# Nanobody substitutions at the GRAM domain of a sterol glucosyltransferase

This site posed a mixed chemical problem: a binder had to cover exposed hydrophobic side chains while accommodating acidic groups and backbone hydrogen-bonding partners on the same strands. The target was the GRAM domain of sterol 3-beta-glucosyltransferase from Glomerella lagenarium.

Target sequence: RFRAHFALPETEKLQATYFGHILRVLPLYGKIYISDKSFCFRSLLPGTRTKLILPLKDIENVDKEKGFRFGYSGLVVVIRGHEEIFFEFGQAEVRDDCAVTLLQ

Starting nanobody: QVQLVESGGGVVQPGRSLRLSCAASGFTFSFYYTGWYRQAPGKQRELVASITSIRGRTYYADSVKGRFTISRDNSKNTMYLQMNSLKPEDTAVYYCAKLEPIYYVNPENVWGQGTQVTVSS

This is the structural model for those sequences.
Amino acid sequence: RFRAHFALPETEKLQATYFGHILRVLPLYGKIYISDKSFCFRSLLPGTRTKLILPLKDIENVDKEKGFRFGYSGLVVVIRGHEEIFFEFGQAEVRDDCAVTLLQ
Amino acid sequence: QVQLVESGGGVVQPGRSLRLSCAASGFTFSFYYTGWYRQAPGKQRELVASITSIRGRTYYADSVKGRFTISRDNSKNTMYLQMNSLKPEDTAVYYCAKLEPIYYVNPENVWGQGTQVTVSS
């Protein structure tokens, strides 16, 4: 099911999932999937089609930040080549756990 | 709707300065990876400078490092390119852009219309 959403090889093993928001134009609710090789996101809001497939090897670092919305916790995924993707979470504990999973 | 509008281009002599502006509507610069590209006749569009989301880290192409400065004014939702010590090689159409990583299944970059910069004596 995870692999079908992202057309990933059968050999990739899902390690964790998190609910959160990706900041594209506006915060978009969806689900983060972390496998042994990939960081993926898909939006869960009806009518949206945002998907992201990011190899873990291309992640340079993750940074904790304030979220876009007041009271939310942000996680900035820093990509080799100077690009960044911003995620936010309603609870800092979920953001922190996601960050630990990504850095392992 | 997301829109970007450049201004500030022109014809200047070598060694002079220009400041380009990019006004945005439909999004706030501080949350996105944005930047300036340029395209000279017969050449591919190349990245000149970029600025990352909230932390505002900057990147510059080697050919402009030390001479150009990217910045933004979040209160005016405007991004700038200060171009000092201009050379004839800087002659190009300059575009501002809101960029999405190629890791999106369907990335959606937004470009401005471009503004011409010509450096000649």
């Amino acid at each position: 099911r995870f692999r079908a959403h992202f057309a990933l090889p059968e050999t990739e093993k899902l390690q964790a999932t998190y609910f959160g928001h990706i900041l594209r134009v506006l915060p978009l609710y969806g689900k983060i999937y972390i496998s042994d090789k990939s960081f993926c996101f898909r939006s869960l809001l009806p009518g949206t089609r945002t998907k992201l497939i990011l190899p873990l090897k291309d992640i340079e670092n993750v940074d904790k930040e304030k979220g876009f919305r007041f009271g939310y916790s942000g996680l900035v995924v820093v990509i080799r080549g100077h690009e960044e993707i911003f995620f936010e979470f309603g609870q800092a504990e979920v953001r922190d756990d996601c960050a630990v999973t990504l850095l392992q | 709707q997301v829109q970007l509008v450049e201004s500030g281009g022109g014809v200047v002599q070598p060694g002079r300065s220009l400041r380009l502006s990019c006004a945005a509507s439909g999004f706030t610069f501080s949350f996105y990876y944005t930047g300036w590209y340029r395209q000279a006749p017969g050449k591919q569009r190349e990245l000149v400078a970029s600025i990352t989301s909230i932390r505002g880290r900057t990147y510059y192409a080697d050919s402009v490092k030390g001479r150009f400065t990217i910045s933004r004014d979040n209160s005016k939702n405007t991004m700038y390119l200060q171009m000092n010590s201009l050379k004839p090689e800087d002659t190009a159409v300059y575009y501002c852009a809101k960029l999405e990583p190629i890791y999106y299944v369907n990335p959606e970059n937004v470009w401005g219309q471009g503004t011409q910069v010509t450096v000649s004596s």

All structures and binding changes were computed predictions rather than measurements. Numbering runs sequentially along each chain, without an antibody scheme, and every substitution was in the binder.

1. The pair p.Tyr32Phe and p.Ser53Gly was predicted to strengthen binding greatly. In CDR1, Phe32 still lay against target Leu23, Arg24 and Val25, without tyrosine's hydrogen bonds to the backbone there. In CDR2, Gly53 gave up serine's hydrogen bonds to target Glu84, which bonded to the backbone of binder Ile54 instead. Glycine may have let the loop settle better, though neither substitution was tested alone. This variant became the current lead.

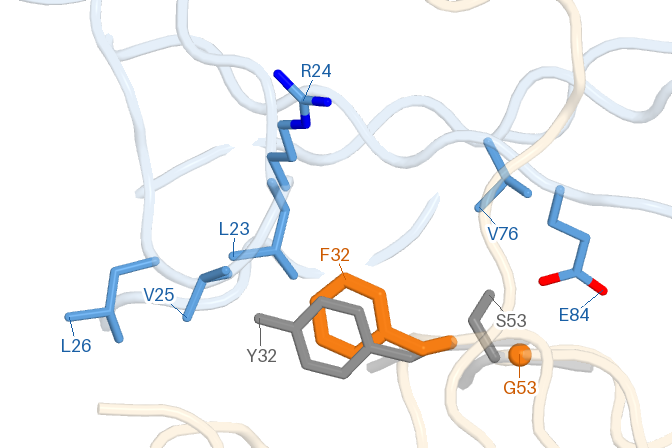
Substitutions p.Tyr32Phe and p.Ser53Gly, with old side chains gray, new ones orange, and target residues including Leu23, Arg24, Val25 and Glu84 blue. The close-ups each come from a single predicted structure, whose polar contacts are dashed; the text follows the consensus of the predictions, so the two can differ.

2. For p.Arg57Ser with p.Tyr104Phe, predicted affinity went down. Binder Arg57 in CDR2 had touched and hydrogen-bonded to target His82, whereas serine found no lasting partner. In CDR3, Phe104 kept tyrosine's contacts with target Ile22, Arg24, Thr50 and Leu52 and added Ile85, so losing arginine seemed the likelier cost.

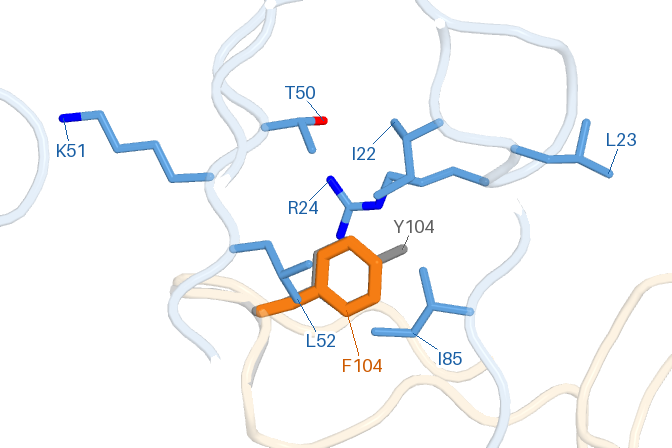
Substitution p.Tyr104Phe beside target Ile22, Arg24, Leu52 and Ile85.

3. The variant with p.Phe27Val and p.Arg55Asn was modelled to bind slightly more tightly than the current lead. Val27 in CDR1 rested on target Val25, which phenylalanine had only grazed. Asn55 in CDR2 traded arginine's salt bridge to target Asp63 and contact with Val78 for a side-chain hydrogen bond to Glu84, perhaps a nearly even exchange. Both substitutions were carried forward.

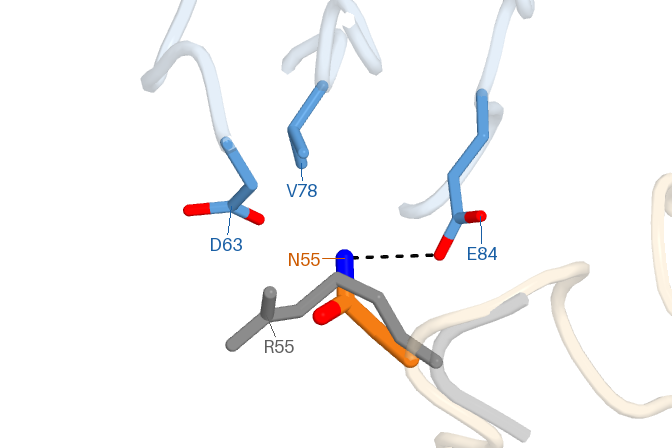
Substitution p.Arg55Asn beside target Asp63, Val78 and Glu84.

4. With p.Ile54Phe and p.Asn55Arg, the predicted association deteriorated. Phe54 covered target Glu65, Val76 and Phe86 as isoleucine had, and Arg55 formed salt bridges with target Asp63 and Glu65. These apparently did not repay the loss of hydrogen bonds from the Asn55 side chain to target Glu84 and from binder Lys98 to the target Arg24 backbone.

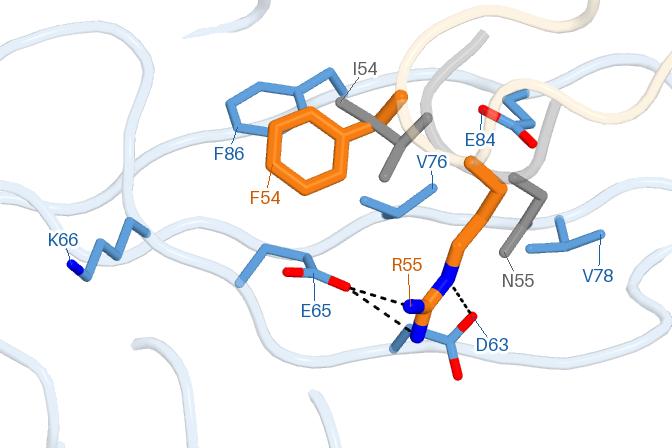
Substitutions p.Ile54Phe and p.Asn55Arg beside target Asp63, Glu65, Glu84 and Phe86.

5. In the calculation, p.Ile54Pro with p.Tyr104Phe appeared to compromise binding. Proline, which has no backbone NH, lost the hydrogen bond to target Glu84 and moved from target Glu65 and Val76 toward Leu23 and Phe68 as the binder shifted. Phe104 kept tyrosine's neighbours, suggesting that proline was the more disruptive change.

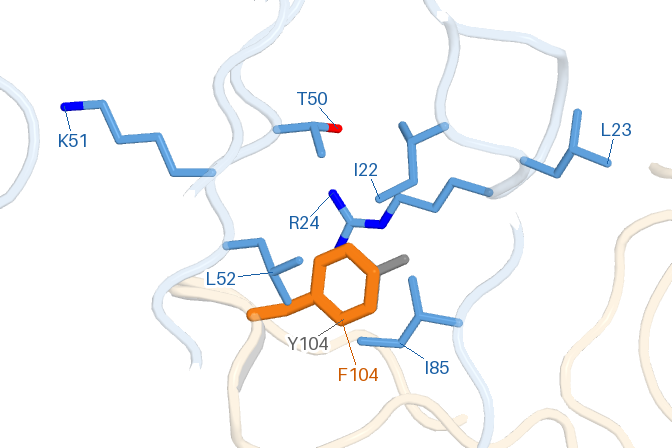
Substitution p.Tyr104Phe beside target Ile22, Arg24, Thr50 and Leu52.

6. The model suggested that p.Gly53Ser and p.Asn55Arg left affinity far lower than before. Ser53, like glycine, only brushed target Glu84, while Arg55 paired with target Asp63, Glu65 and Glu84. However, binder Val2 and Val27 left target Val25, and binder Phe31 left target Phe86. The added charge pairs seemed a poor substitute for hydrophobic packing.

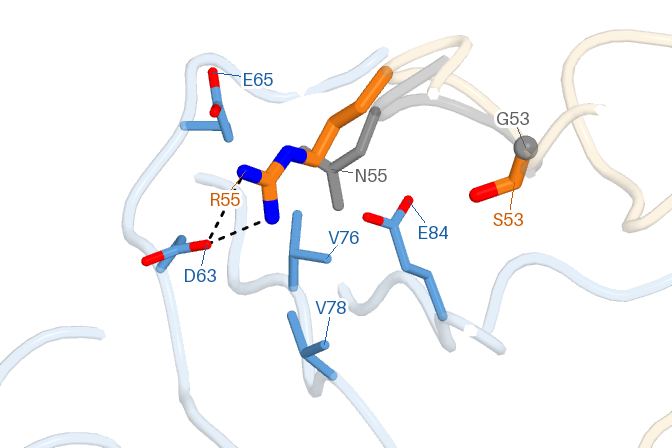
Substitutions p.Asn55Arg and p.Gly53Ser near target Asp63, Glu65 and Glu84, with the old binder laid onto the new pose.

7. Together, p.Phe31Gly and p.Tyr103Ile were predicted to weaken binding sharply. Phe31 in CDR1 had covered target Leu23, Phe68 and Phe86. Tyr103 in CDR3 had lain along target Ile53, Leu54, Pro55 and Ile79 and hydrogen-bonded to Asp58. Removing both rings probably cost important packing, but the variant could not be placed reliably, leaving its contacts unknown.

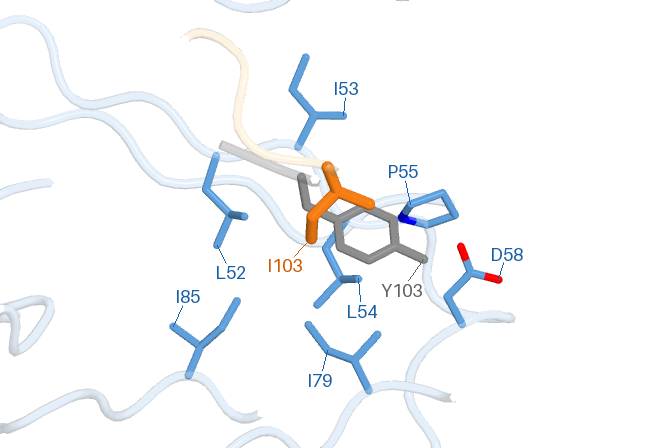
Substitution p.Tyr103Ile beside target Ile53, Pro55, Asp58 and Ile79.

8. For p.Phe31Ile, p.Phe32Asp, p.Glu100Gln and p.Tyr104Leu, computed affinity fell steeply. No trustworthy arrangement of the complex emerged. The substitutions removed aromatic rings around target Leu23 and Arg24, introduced a charge where Phe32 had packed, and neutralized the CDR3 glutamate that had paired with target Arg24. Any of these could have contributed.

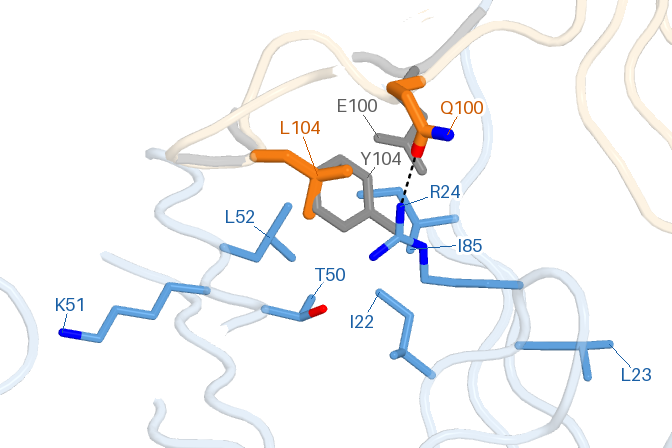
Substitutions p.Tyr104Leu and p.Glu100Gln beside target Ile22, Arg24 and Leu52.

9. The variant with p.Phe31Gly and p.Tyr104Phe was expected to bind much less tightly than the current lead. Gly31 retained only a glancing contact with target Leu23, the binder shifted, and its Val2, Val27 and Phe32 lost packing too. Phe104 kept tyrosine's contacts, which pointed to the missing Phe31 ring as the probable cause.

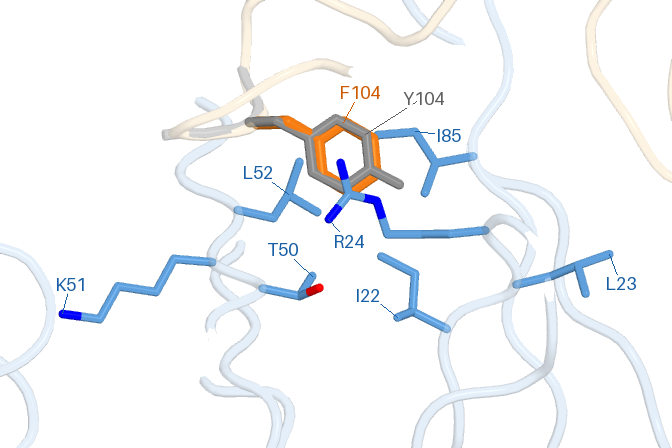
Substitution p.Tyr104Phe among target Ile22, Thr50, Leu52 and Ile85.

10. With p.Asn55Arg and p.Tyr104Phe, the modelled association deteriorated severely. Arg55 bridged to target Asp63, Glu65 and Glu84 but lacked asparagine's backbone hydrogen bond to Glu84. Binder Phe31 moved off target Phe86 toward Arg24, Val25 and Leu26, while contacts at binder position 104 held. As in variant 6, displaced CDR1 packing may have outweighed new salt bridges.

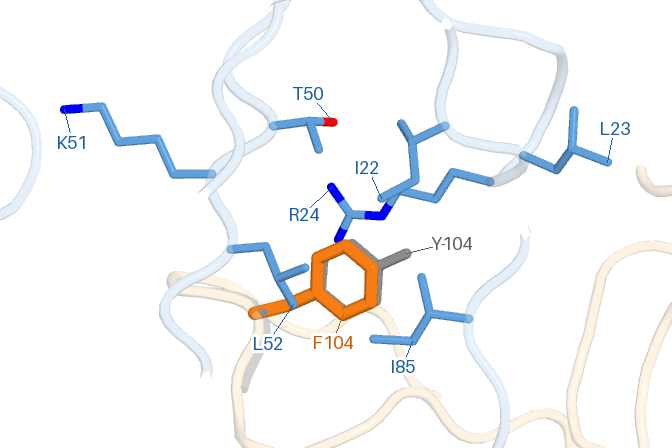
Substitution p.Tyr104Phe near target Ile22, Arg24, Thr50 and Leu52.

11. In the prediction, p.Gly53Arg, p.Ile54Lys, p.Asn55His and p.Arg57Thr appeared to compromise binding heavily. Arg53 and Lys54 both paired with target Glu65, but isoleucine's contact with target Val76 and the loop's backbone hydrogen bonds to Glu84 disappeared. His55 and Thr57 had no stable partners, and the salt bridge from Arg57 to target Glu60 was gone. Complementary charge alone seemed insufficient.

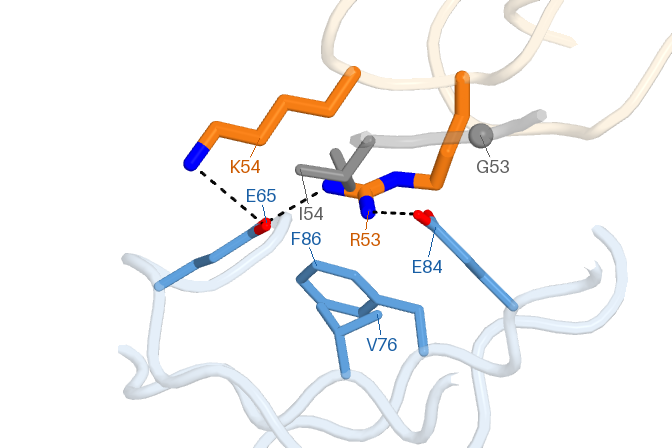
Substitutions p.Ile54Lys and p.Gly53Arg beside target Glu65, Val76, Glu84 and Phe86.

12. The model suggested that p.Tyr103His and p.Pro107Gln, both in CDR3, left affinity lower. His103 preserved the hydrogen bonds to target Asp58 and the Ile53 backbone, but its smaller ring no longer packed against target Ile53, Pro55 or Asp58. Gln107, like proline, scarcely reached target Arg24. Reduced packing was a plausible cause, though losing proline might also have loosened the loop.

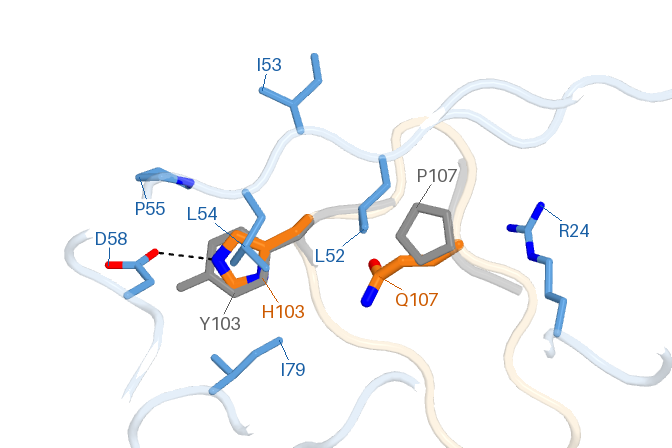
Substitutions p.Tyr103His and p.Pro107Gln beside target Arg24, Ile53, Pro55 and Asp58.

13. The combination of p.Phe31Gly, p.Asn55Arg, p.Pro101Ser and p.Tyr104Phe was predicted to weaken binding greatly. Gly31 only skimmed target Leu23 and Phe86, and Ser101 in CDR3 largely lost proline's packing against target Ile79, Glu83 and Ile85. Phe104 held its contacts and Arg55 gained salt bridges, which apparently could not offset the lost nonpolar surface.

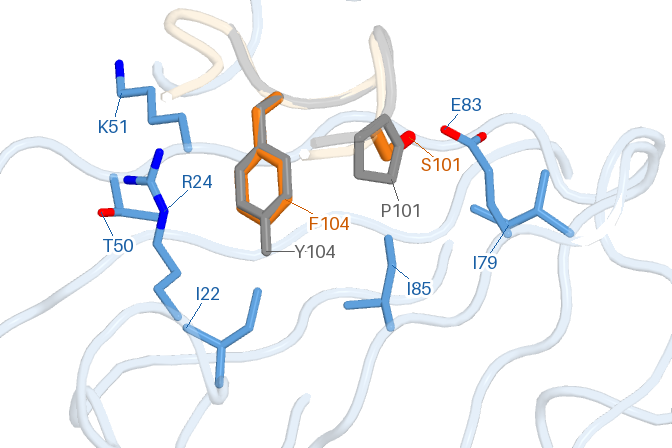
Substitutions p.Tyr104Phe and p.Pro101Ser beside target Arg24, Ile79, Glu83 and Ile85.

14. For p.Tyr33Asn, p.Ile54Phe, p.Asn55Arg and p.Tyr104Phe, predicted affinity went up. Asn33 in CDR1 kept tyrosine's contact with target Glu83 and added a hydrogen bond to the Glu84 backbone. Arg55 paired with target Glu60 and Asp63 while keeping its backbone bond to Glu84, and both phenylalanines retained their predecessors' contacts. Only Asn33 and Phe104 distinguished this design from variant 4. Asparagine's new bond offered the simplest explanation, but it was not isolated. This variant became the current lead.

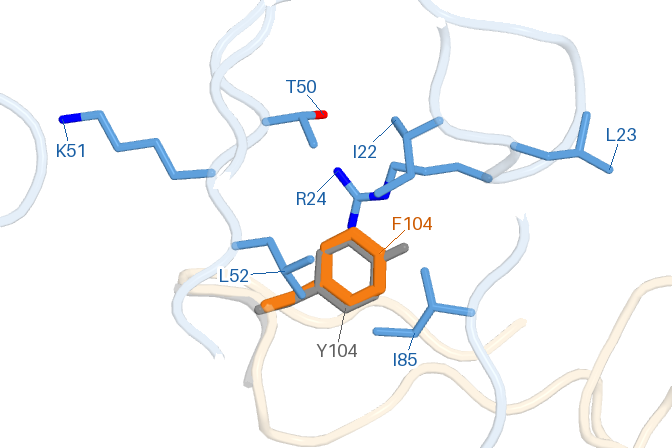
Substitution p.Tyr104Phe among target Ile22, Arg24, Thr50 and Leu52.

15. The variant with p.Gly53Ser and p.Phe54Ile was modelled to bind far less tightly than the current lead. Both positions lost their backbone hydrogen bonds to target Glu84. The binder shifted, its Ile54 moving toward target Leu23 and Phe68 while its Phe31 left target Leu23 and Phe86. Isoleucine had served in earlier leads, so the loss of glycine seemed more likely responsible.

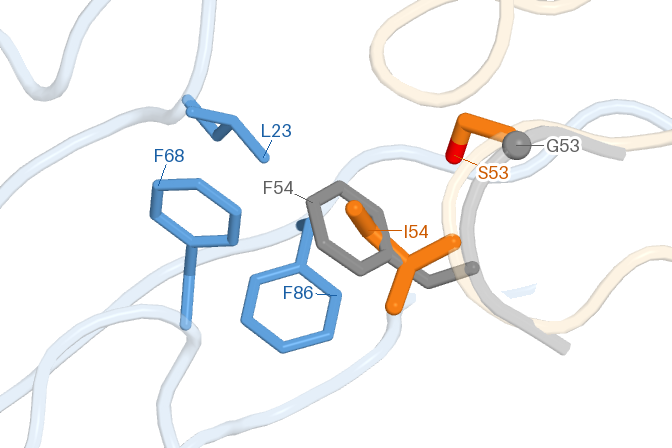
Substitutions p.Phe54Ile and p.Gly53Ser near target Leu23, Phe68 and Phe86, with the old binder laid onto the new pose.

Variant 14 was the best overall, with a confidently modelled interface and far better predicted binding than the start. It carried p.Phe27Val, p.Tyr32Phe, p.Tyr33Asn, p.Ser53Gly, p.Ile54Phe and p.Tyr104Phe, with Arg55 restored.

Final sequence: QVQLVESGGGVVQPGRSLRLSCAASGVTFSFFNTGWYRQAPGKQRELVASITGFRGRTYYADSVKGRFTISRDNSKNTMYLQMNSLKPEDTAVYYCAKLEPIYFVNPENVWGQGTQVTVSS

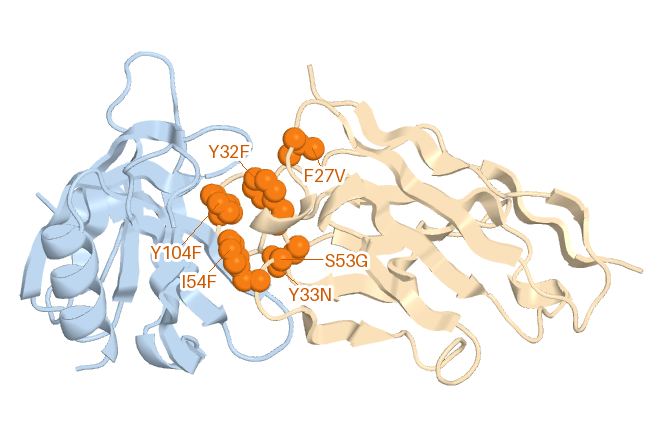
The final complex, with the target pale blue, the binder pale orange and side chains that differ from the start as orange spheres.

The predictions favored aromatic rings at binder positions 31 and 32, covering target Leu23, Val25, Phe68 and Phe86. In CDR2 they favored glycine at 53, isoleucine or phenylalanine at 54, and backbone hydrogen bonds to target Glu84, possibly aided by binder Asn33 from CDR1. The preferred CDR3 kept Glu100 paired with target Arg24, Pro101 and Tyr103 for packing, an aromatic ring at 104, and backbone bonds to target Lys51 and Ile53. Whether arginine or asparagine suited binder position 55 depended on the accompanying substitutions. Although no substitution was tried alone, the predictions argued against shrinking binder Phe31 or Tyr103, replacing Gly53, or gaining salt bridges at the expense of hydrophobic packing and backbone hydrogen bonds.